How does a binder grip a surface that is both greasy and charged? The target, a phosphocarrier protein from Bacillota, presents helices that carry hydrophobic side chains close to arginine and lysine. A partner has to cover the former without stranding the latter away from water. The binder here is a nanobody, numbered sequentially along its chain. All structures and binding effects below come from computation rather than experiment.

Target sequence: MKEEVFKVALETGLHARPAGILVKAAGAFKSRIELSAHGRTAPAKSIVGIMGLGAEKGDEVTVKAEGPDEEQAVKAMGAYLTGEKQ

Starting nanobody: EVQLVESGGGLVQAGDSLRLSCTASGRISSDAFMAWFRQAPGKEREFVSVIHWEEGFADYADSVRGRFSISADSAKNTVYLQMNSLKPEDTAVYYCAVTQRPKYARLDREEYYDHWGQGTQVTVSS

Co-folded model of the target and the binder:
């Protein structure tokens, strides 16, 4: 299991299009991935769940992954949340 | 202004499949989400499925995940809901909805949708 906290750098936060892109990227991994913010937790593969986190720019998001590619999964989610990858 | 018309509802047996269509008149924004909700007698309207119009990102309520599939055909300005392995519990009026400005939207909450169709009845008998 791998877990790391990232600060959201996305200007609009995790709204519709950025959320959808993150969800699509999560689908490339075999690990179970969860994101948490504001006391809520959602599967990274659920656009409803991810948008429901209410994560805005500057918020902290915890990424938790468990599986054969868990480290790569956390790294990829973090790169997206921090604006390093688009 | 966008108008939505659902079709494809009917009476079927448990285990059957049915495909609903929702055709939009007017422009659908590339960033729009289109959704299906349903309302059984005496119950509140509940979320069924959602799709991002341009990119095809989709999600489902847990009660239908694995049985229902949502898709979009931009050439026909239409969204479909393929409903497989239908159960009596799926009996409801099914509504199509769109939100054209989904910033900060709670996609499973009806108050975030701008336009609604009139609904189509699906009845599943045992």
């Amino acid at each position: 299991m791998k877990e790391e906290v990232f600060k959201v750098a996305l200007e609009t936060g995790l709204h519709a299009r950025p959320a959808g892109i993150l969800v699509k990227a999560a689908g490339a991994f075999k690990s179970r991935i969860e994101l948490s913010a504001h006391g809520r937790t959602a599967p990274a593969k659920s656009i409803v769940g991810i948008m429901g986190l209410g994560a805005e720019k500057g918020d902290e998001v915890t990424v938790k992954a468990e599986g054969p590619d868990e480290e790569q999964a956390v790294k990829a989610m973090g790169a997206y949340l921090t604006g390093e990858k688009q | 202004e966008v108008q939505l018309v659902e079709s494809g509802g009917g009476l079927v047996q448990a285990g059957d499949s049915l495909r609903l269509s929702c055709t939009a008149s007017g422009r659908i924004s590339s960033d729009a989400f289109m959704a299906w909700f349903r309302q059984a007698p005496g119950k509140e309207r509940e979320f069924v499925s959602v799709i991002h119009w341009e990119e095809g990102f989709a999600d489902y309520a847990d009660s239908v995940r694995g049985r229902f599939s949502i898709s979009a055909d931009s050439a026909k300005n239409t969204v479909y809901l393929q409903m497989n392995s239908l159960k009596p519990e799926d009996t409801a009026v099914y509504y199509c909805a769109v939100t054209q400005r989904p910033k900060y939207a709670r996609l499973d909450r009806e108050e975030y949708y701008d336009h609604w169709g009139q609904g189509t009845q699906v009845t599943v008998s045992s």

Each mutant is made from, and compared with, the parent sequence, meaning the best design so far. Mutations are always in the nanobody.

What follows from changing aspartate 59 to threonine in CDR2 and arginine 106 to valine in CDR3?

Prediction: The pair is predicted to be very harmful, leaving no reliable binding pose. In the parent, Asp59 hydrogen-bonds to the target's Ser46 and the backbone of Ile47 and Val48. Shorter, uncharged threonine may fail to replace it, outweighing any relief from removing Arg106's positive charge near the target's Arg40.

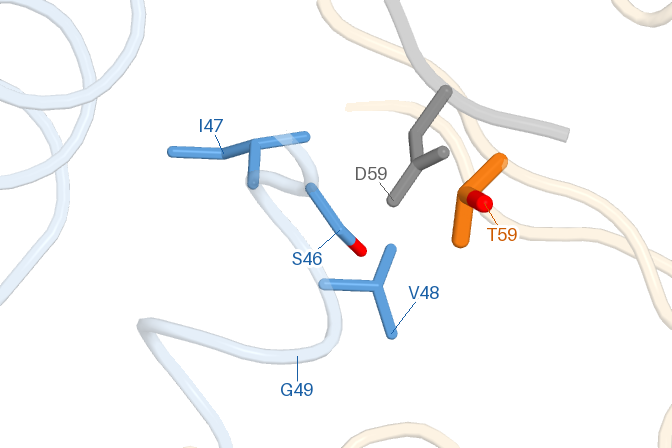
Aspartate 59 to threonine beside target Ser46, Ile47 and Val48, with the old side chain gray, the new one orange and the target blue. Each close-up shows one of several predicted models, with close polar atoms joined by dashes; the text follows the consensus of the predictions, so the two can differ.

How about aspartate 59 to glutamate, proline 102 to leucine and aspartate 108 to glutamate?

Prediction: This mutant is predicted to be harmful. Glu59 keeps the hydrogen bonds, Leu102 in CDR3 adds a backbone bond to target Ala16, and Glu108 still touches target Val48. However, framework Phe47 leaves Val48 and Glu54 loses its salt bridge to target Arg17. The longer acids may shift the fit.

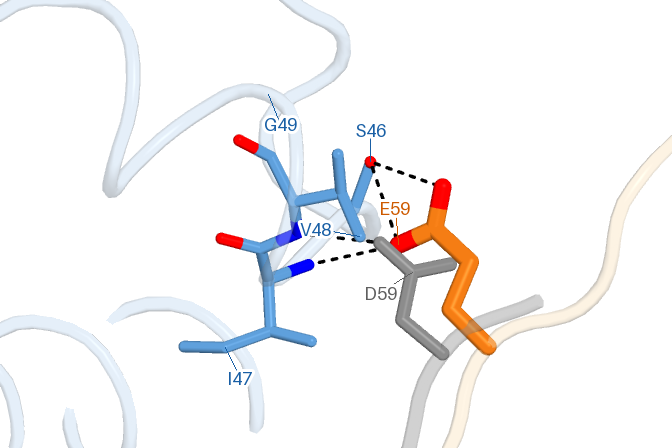
Aspartate 59 to glutamate beside target Ser46, Ile47 and Val48.

What about phenylalanine 33 to asparagine, aspartate 59 to tyrosine and alanine 105 to serine?

Prediction: Together they are predicted to be severely harmful, with no dependable pose. Ala105 only grazes the target, but Phe33 in CDR1 covers target Ala16, Ile47 and Met51. Losing that nonpolar cover, the carboxylate at 59, or both could explain the result.

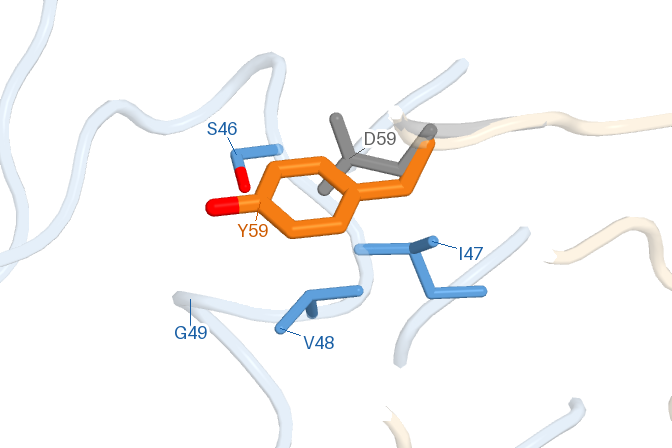
Aspartate 59 to tyrosine, laid onto the parent's pose near target Ser46, Ile47 and Val48.

Suppose the mutations are aspartate 31 to alanine, leucine 107 to isoleucine and aspartate 108 to tyrosine?

Prediction: The combination is predicted to be very harmful, and its placement is uncertain. Asp31 in CDR1 makes little contact, whereas Leu107 lies against target Ile47, Val48 and Met51, and Asp108 against Val48. Different branching or a bulky ring may fit poorly there.

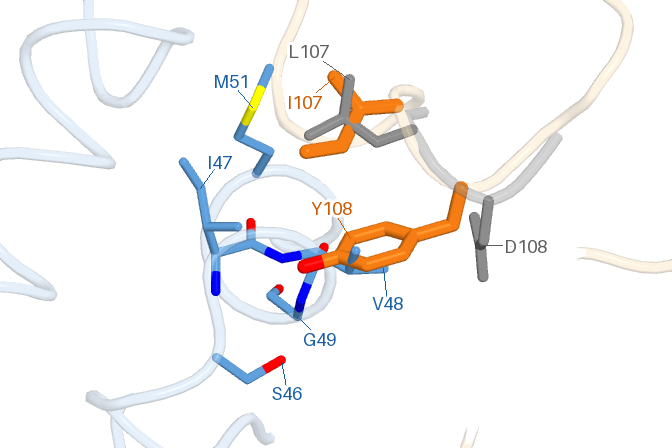
Leucine 107 to isoleucine and aspartate 108 to tyrosine, overlaid on the parent's pose near target Ile47, Val48 and Met51.

What does phenylalanine 57 to valine do in CDR2?

Prediction: It is predicted to be helpful and enters the parent sequence. The ring touches target Gly20, Ile21, Lys24 and Ile47; valine reaches Val23, Lys24 and Ile47. The binder's His52 and Glu55 now meet target Gly20, and His52 bonds to the Ala16 backbone. The smaller side chain seems to let CDR2 settle closer, although Glu54 and Glu55 lose their salt bridges to target Arg17.

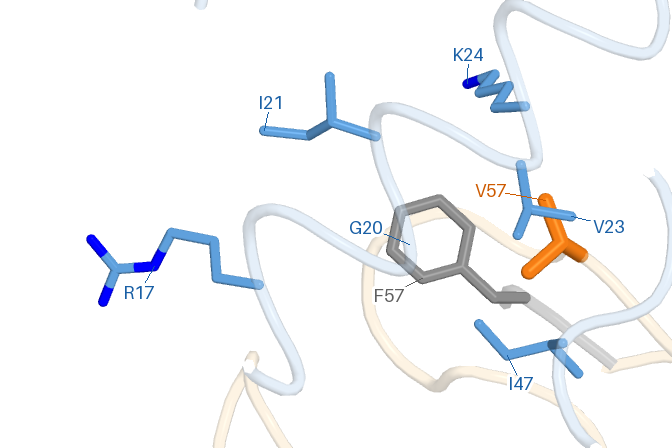
Phenylalanine 57 to valine among target Gly20, Ile21, Val23, Lys24 and Ile47.

And valine 57 to phenylalanine with threonine 99 to leucine and tyrosine 104 to arginine?

Prediction: These are predicted to be harmless, and the parent stays. Phe57 touches only target Gly20, and position 99 in CDR3 remains out of contact. Tyr104 rests on target Gly54 and Glu56, whereas Arg104 meets His15 and forms a salt bridge with Glu56, perhaps offsetting the lost packing.

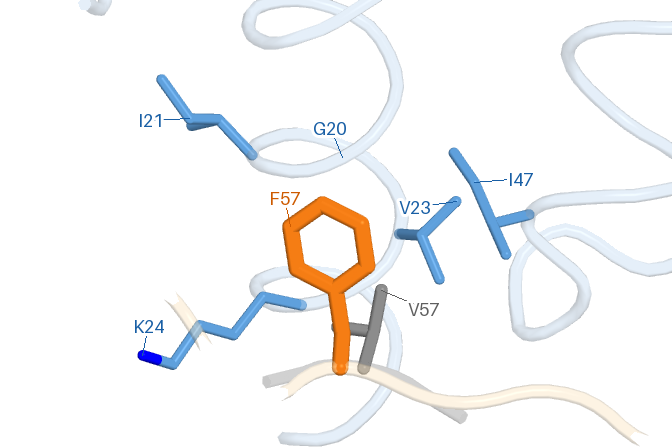
Valine 57 to phenylalanine near target Gly20, Val23, Lys24 and Ile47.

What comes of tyrosine 104 to glycine plus aspartate 108 to asparagine?

Prediction: The two are predicted to be helpful, and both are kept. Gly104 trades the ring's packing for a backbone hydrogen bond to target His15, while Asn108 stays against target Val48. Binder His52 and Glu54 gain contact with target Arg17. Either loop flexibility or removing a charge beside a hydrophobic residue could be responsible.

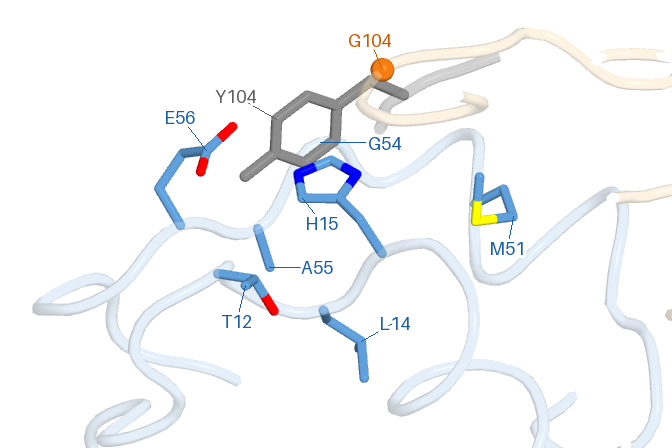
Tyrosine 104 to glycine near target His15, Gly54 and Glu56.

Does threonine 99 to histidine matter?

Prediction: The swap is predicted to be harmless and is not adopted. Neither residue steadily touches the target, though binder Pro102 and Lys103 lose contact with target Ala16 and His15.

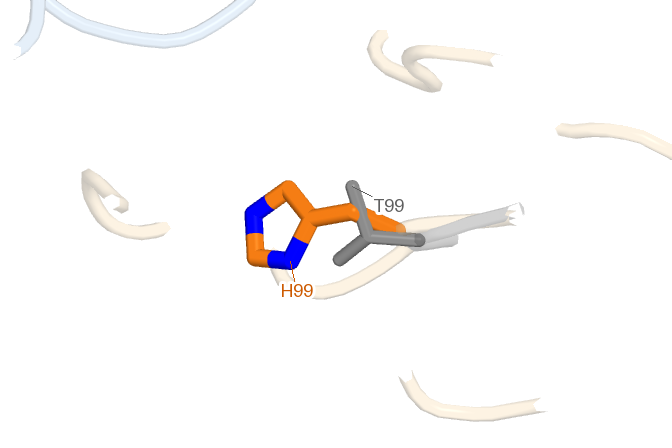
Threonine 99 to histidine, with no target residue close enough to draw.

What if glutamate 54 to isoleucine accompanies valine 57 to phenylalanine?

Prediction: This pairing is predicted to be strongly harmful. Glu54 in CDR2 has regained its salt bridge to target Arg17 in the parent, and isoleucine makes no lasting contact. Phe57 gains target Ile21 but gives up Val23 and Ile47. An earlier mutant tolerates Phe57, so the lost acid is the likelier cause.

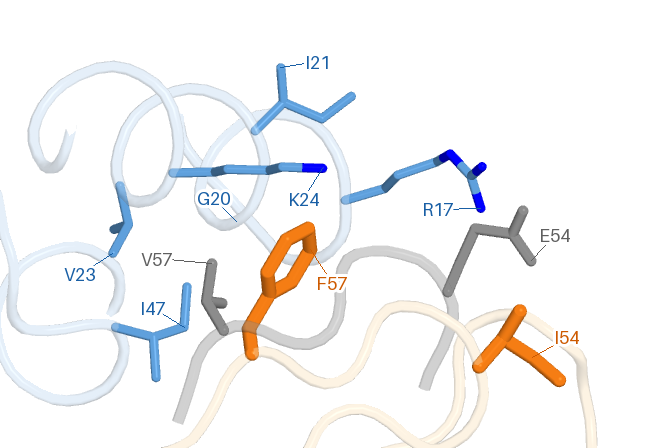
Glutamate 54 to isoleucine and valine 57 to phenylalanine near target Arg17, Gly20 and Lys24.

How do aspartate 31 to asparagine, proline 102 to valine and alanine 105 to glycine fare?

Prediction: The set is predicted to be helpful and joins the parent. Asn31 keeps its contact with target Ala16 and adds a hydrogen bond to the Arg17 backbone, plausibly through its amide. Val102 and Gly105 only brush the target, and Gly104 loses its bond to target His15. No single mutation can be credited.

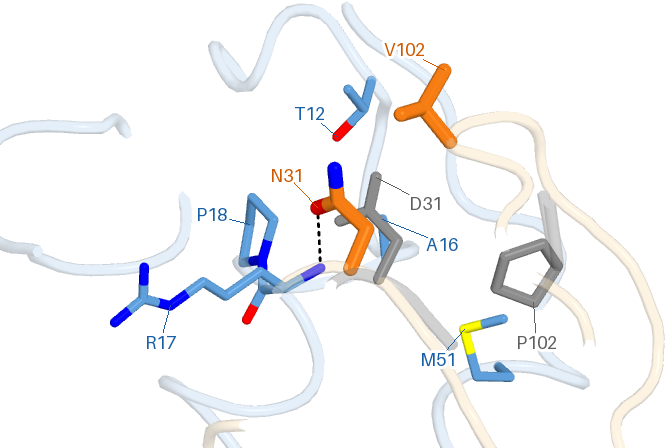
Aspartate 31 to asparagine and proline 102 to valine near target Thr12, Ala16 and Arg17.

What happens with phenylalanine 33 to arginine, aspartate 59 to serine and arginine 106 to glutamate?

Prediction: No trustworthy pose emerges, and the mutant is predicted to be very harmful. Glu106 could in principle attract target Arg40. But Arg33 brings charge to the hydrophobic patch that Phe33 covers, and Ser59 probably cannot reproduce aspartate's hydrogen bonds.

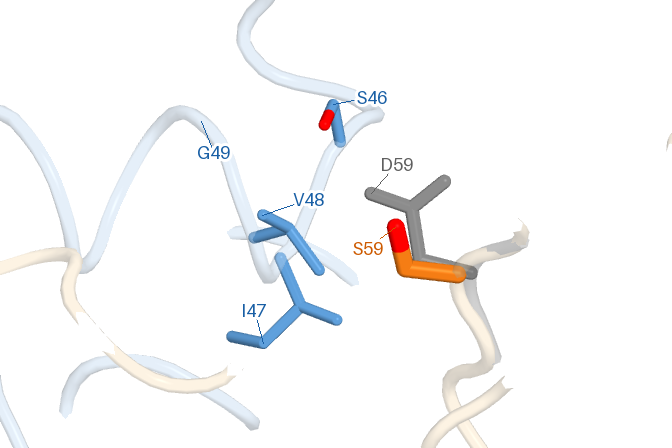
Aspartate 59 to serine, placed on the parent's pose beside target Ser46, Ile47 and Val48.

What is the effect of lysine 103 to arginine in CDR3?

Prediction: Though conservative, it is predicted to be harmful. Both side chains merely skim target His15, so the contacts do not explain why.

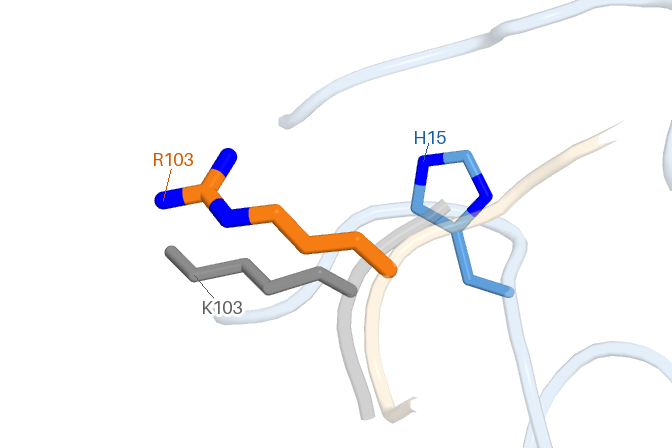
Lysine 103 to arginine beside target His15.

And alanine 58 to serine in CDR2?

Prediction: This one is predicted to be harmless and is left behind. Either residue only grazes target Ile47, and the added hydroxyl finds no partner on the target.

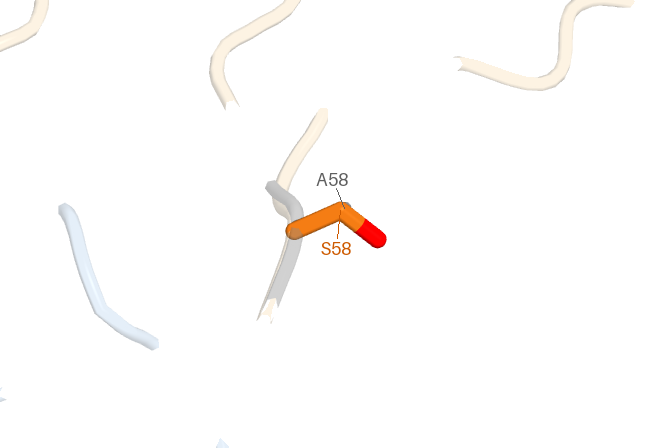
Alanine 58 to serine, with no target residue near enough to show.

How does aspartate 59 to glutamate combine with leucine 107 to aspartate?

Prediction: The result is predicted to be severely harmful, without a credible pose. Glu59 keeps its hydrogen bonds in an earlier mutant, so suspicion falls on Asp107, which puts a charge where leucine covers target Ile47, Val48 and Met51.

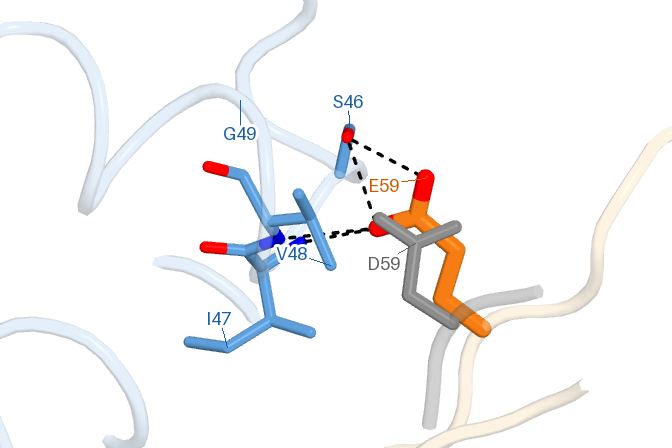
Aspartate 59 to glutamate near target Ser46, Ile47 and Val48.

What of glutamate 55 to tyrosine with asparagine 108 to glutamine?

Prediction: Jointly they are predicted to be harmful. In the parent, Glu55 forms salt bridges with target Arg17 and Lys24. Tyrosine touches both and hydrogen-bonds to Arg17, but cannot balance their charge. Gln108 also largely slips off target Val48, so either change may contribute.

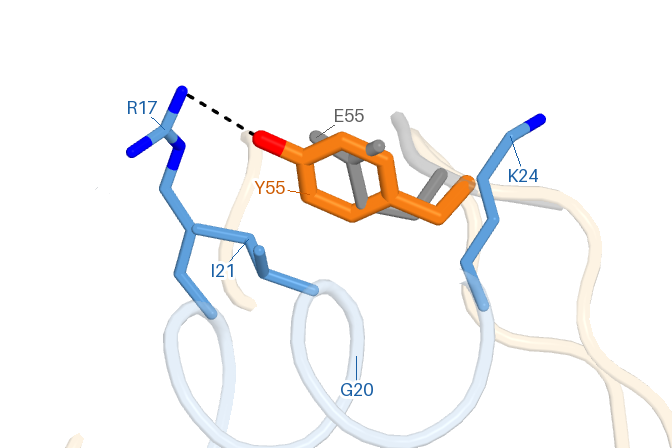
Glutamate 55 to tyrosine among target Arg17, Gly20, Ile21 and Lys24.

Do arginine 101 to glutamate and glycine 104 to lysine change anything?

Prediction: They are predicted to be harmless, so the parent stands. Position 101 in CDR3 loses only a faint contact with target Ala16, while Lys104 leans on target His15, which glycine now hardly reaches. This edge seems to tolerate charge.

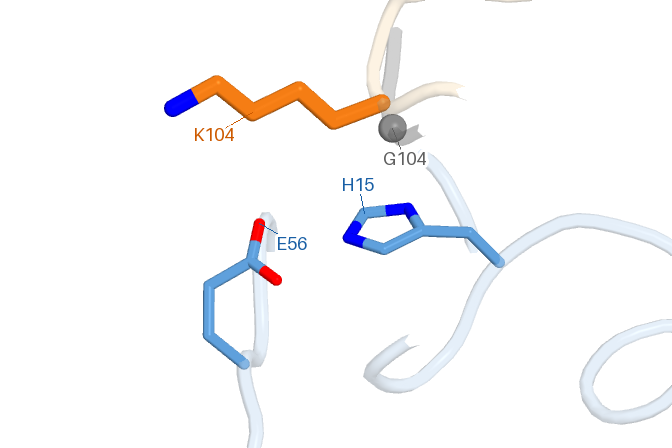
Glycine 104 to lysine near target His15 and Glu56.

What does serine 29 to leucine do in CDR1?

Prediction: The mutation is predicted to be harmful. Neither residue holds the target, but binder Asn31, His52 and Glu54 each lose a contact with target Arg17. Despite new backbone bonds to target Ala16, this suggests an unfavorable shift of the loops.

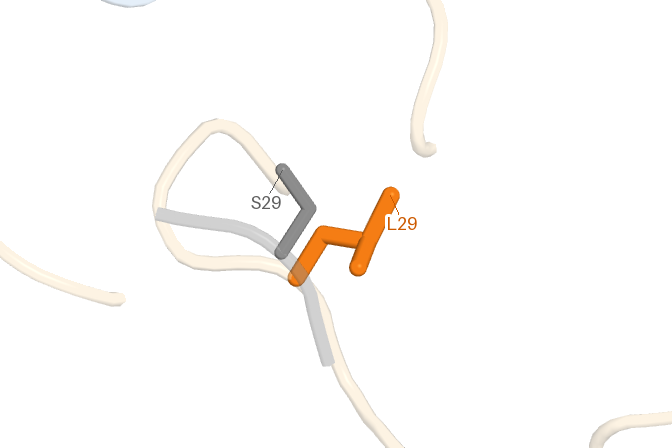
Serine 29 to leucine, with no target residue within drawing range.

How about glycine 104 to serine?

Prediction: It is predicted to be harmful. Serine gains contact with target His15, but binder Phe47 leaves target Val48 and Asp59 packs less on target Ser46. The cost may be indirect, and size alone cannot explain it, since the Lys104 mutant is tolerated.

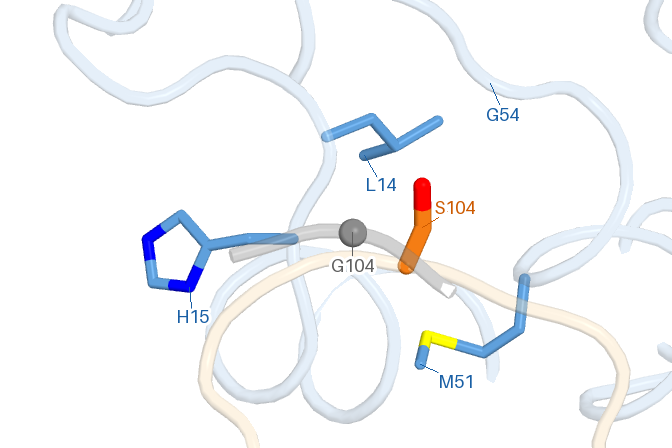
Glycine 104 to serine near target Leu14, His15 and Met51.

The best design carries Asn31, Val57, Val102, Gly104, Gly105 and Asn108. It is predicted to bind far better than the starting nanobody, with a confidently modelled interface.

Final nanobody: EVQLVESGGGLVQAGDSLRLSCTASGRISSNAFMAWFRQAPGKEREFVSVIHWEEGVADYADSVRGRFSISADSAKNTVYLQMNSLKPEDTAVYYCAVTQRVKGGRLNREEYYDHWGQGTQVTVSS

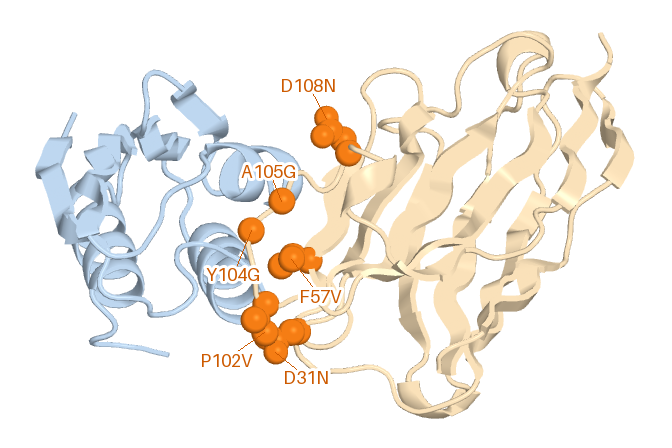
The whole final complex, with the target pale blue, the binder pale orange and side chains that differ from the start as orange spheres.

So what does this target want? The predictions favor nonpolar cover for its Ile47, Val48 and Met51, supplied by the binder's Phe33, Phe47 and Leu107, with Asp59 hydrogen-bonding to the start of that helix. Along the target's Arg17 to Lys24 helix, they favor acids at binder positions 54 and 55 and a compact valine at 57. Asparagines at 31 and 108 and glycines at 104 and 105 belong to favored combinations, though none is introduced alone.

The predictions argue against polar or charged residues at 33 and 107, and against replacing Asp59 or the CDR2 acids, although this evidence comes from combined mutations. Leu29, Arg103 and Ser104 are each disfavored on their own, so even positions with little target contact need care.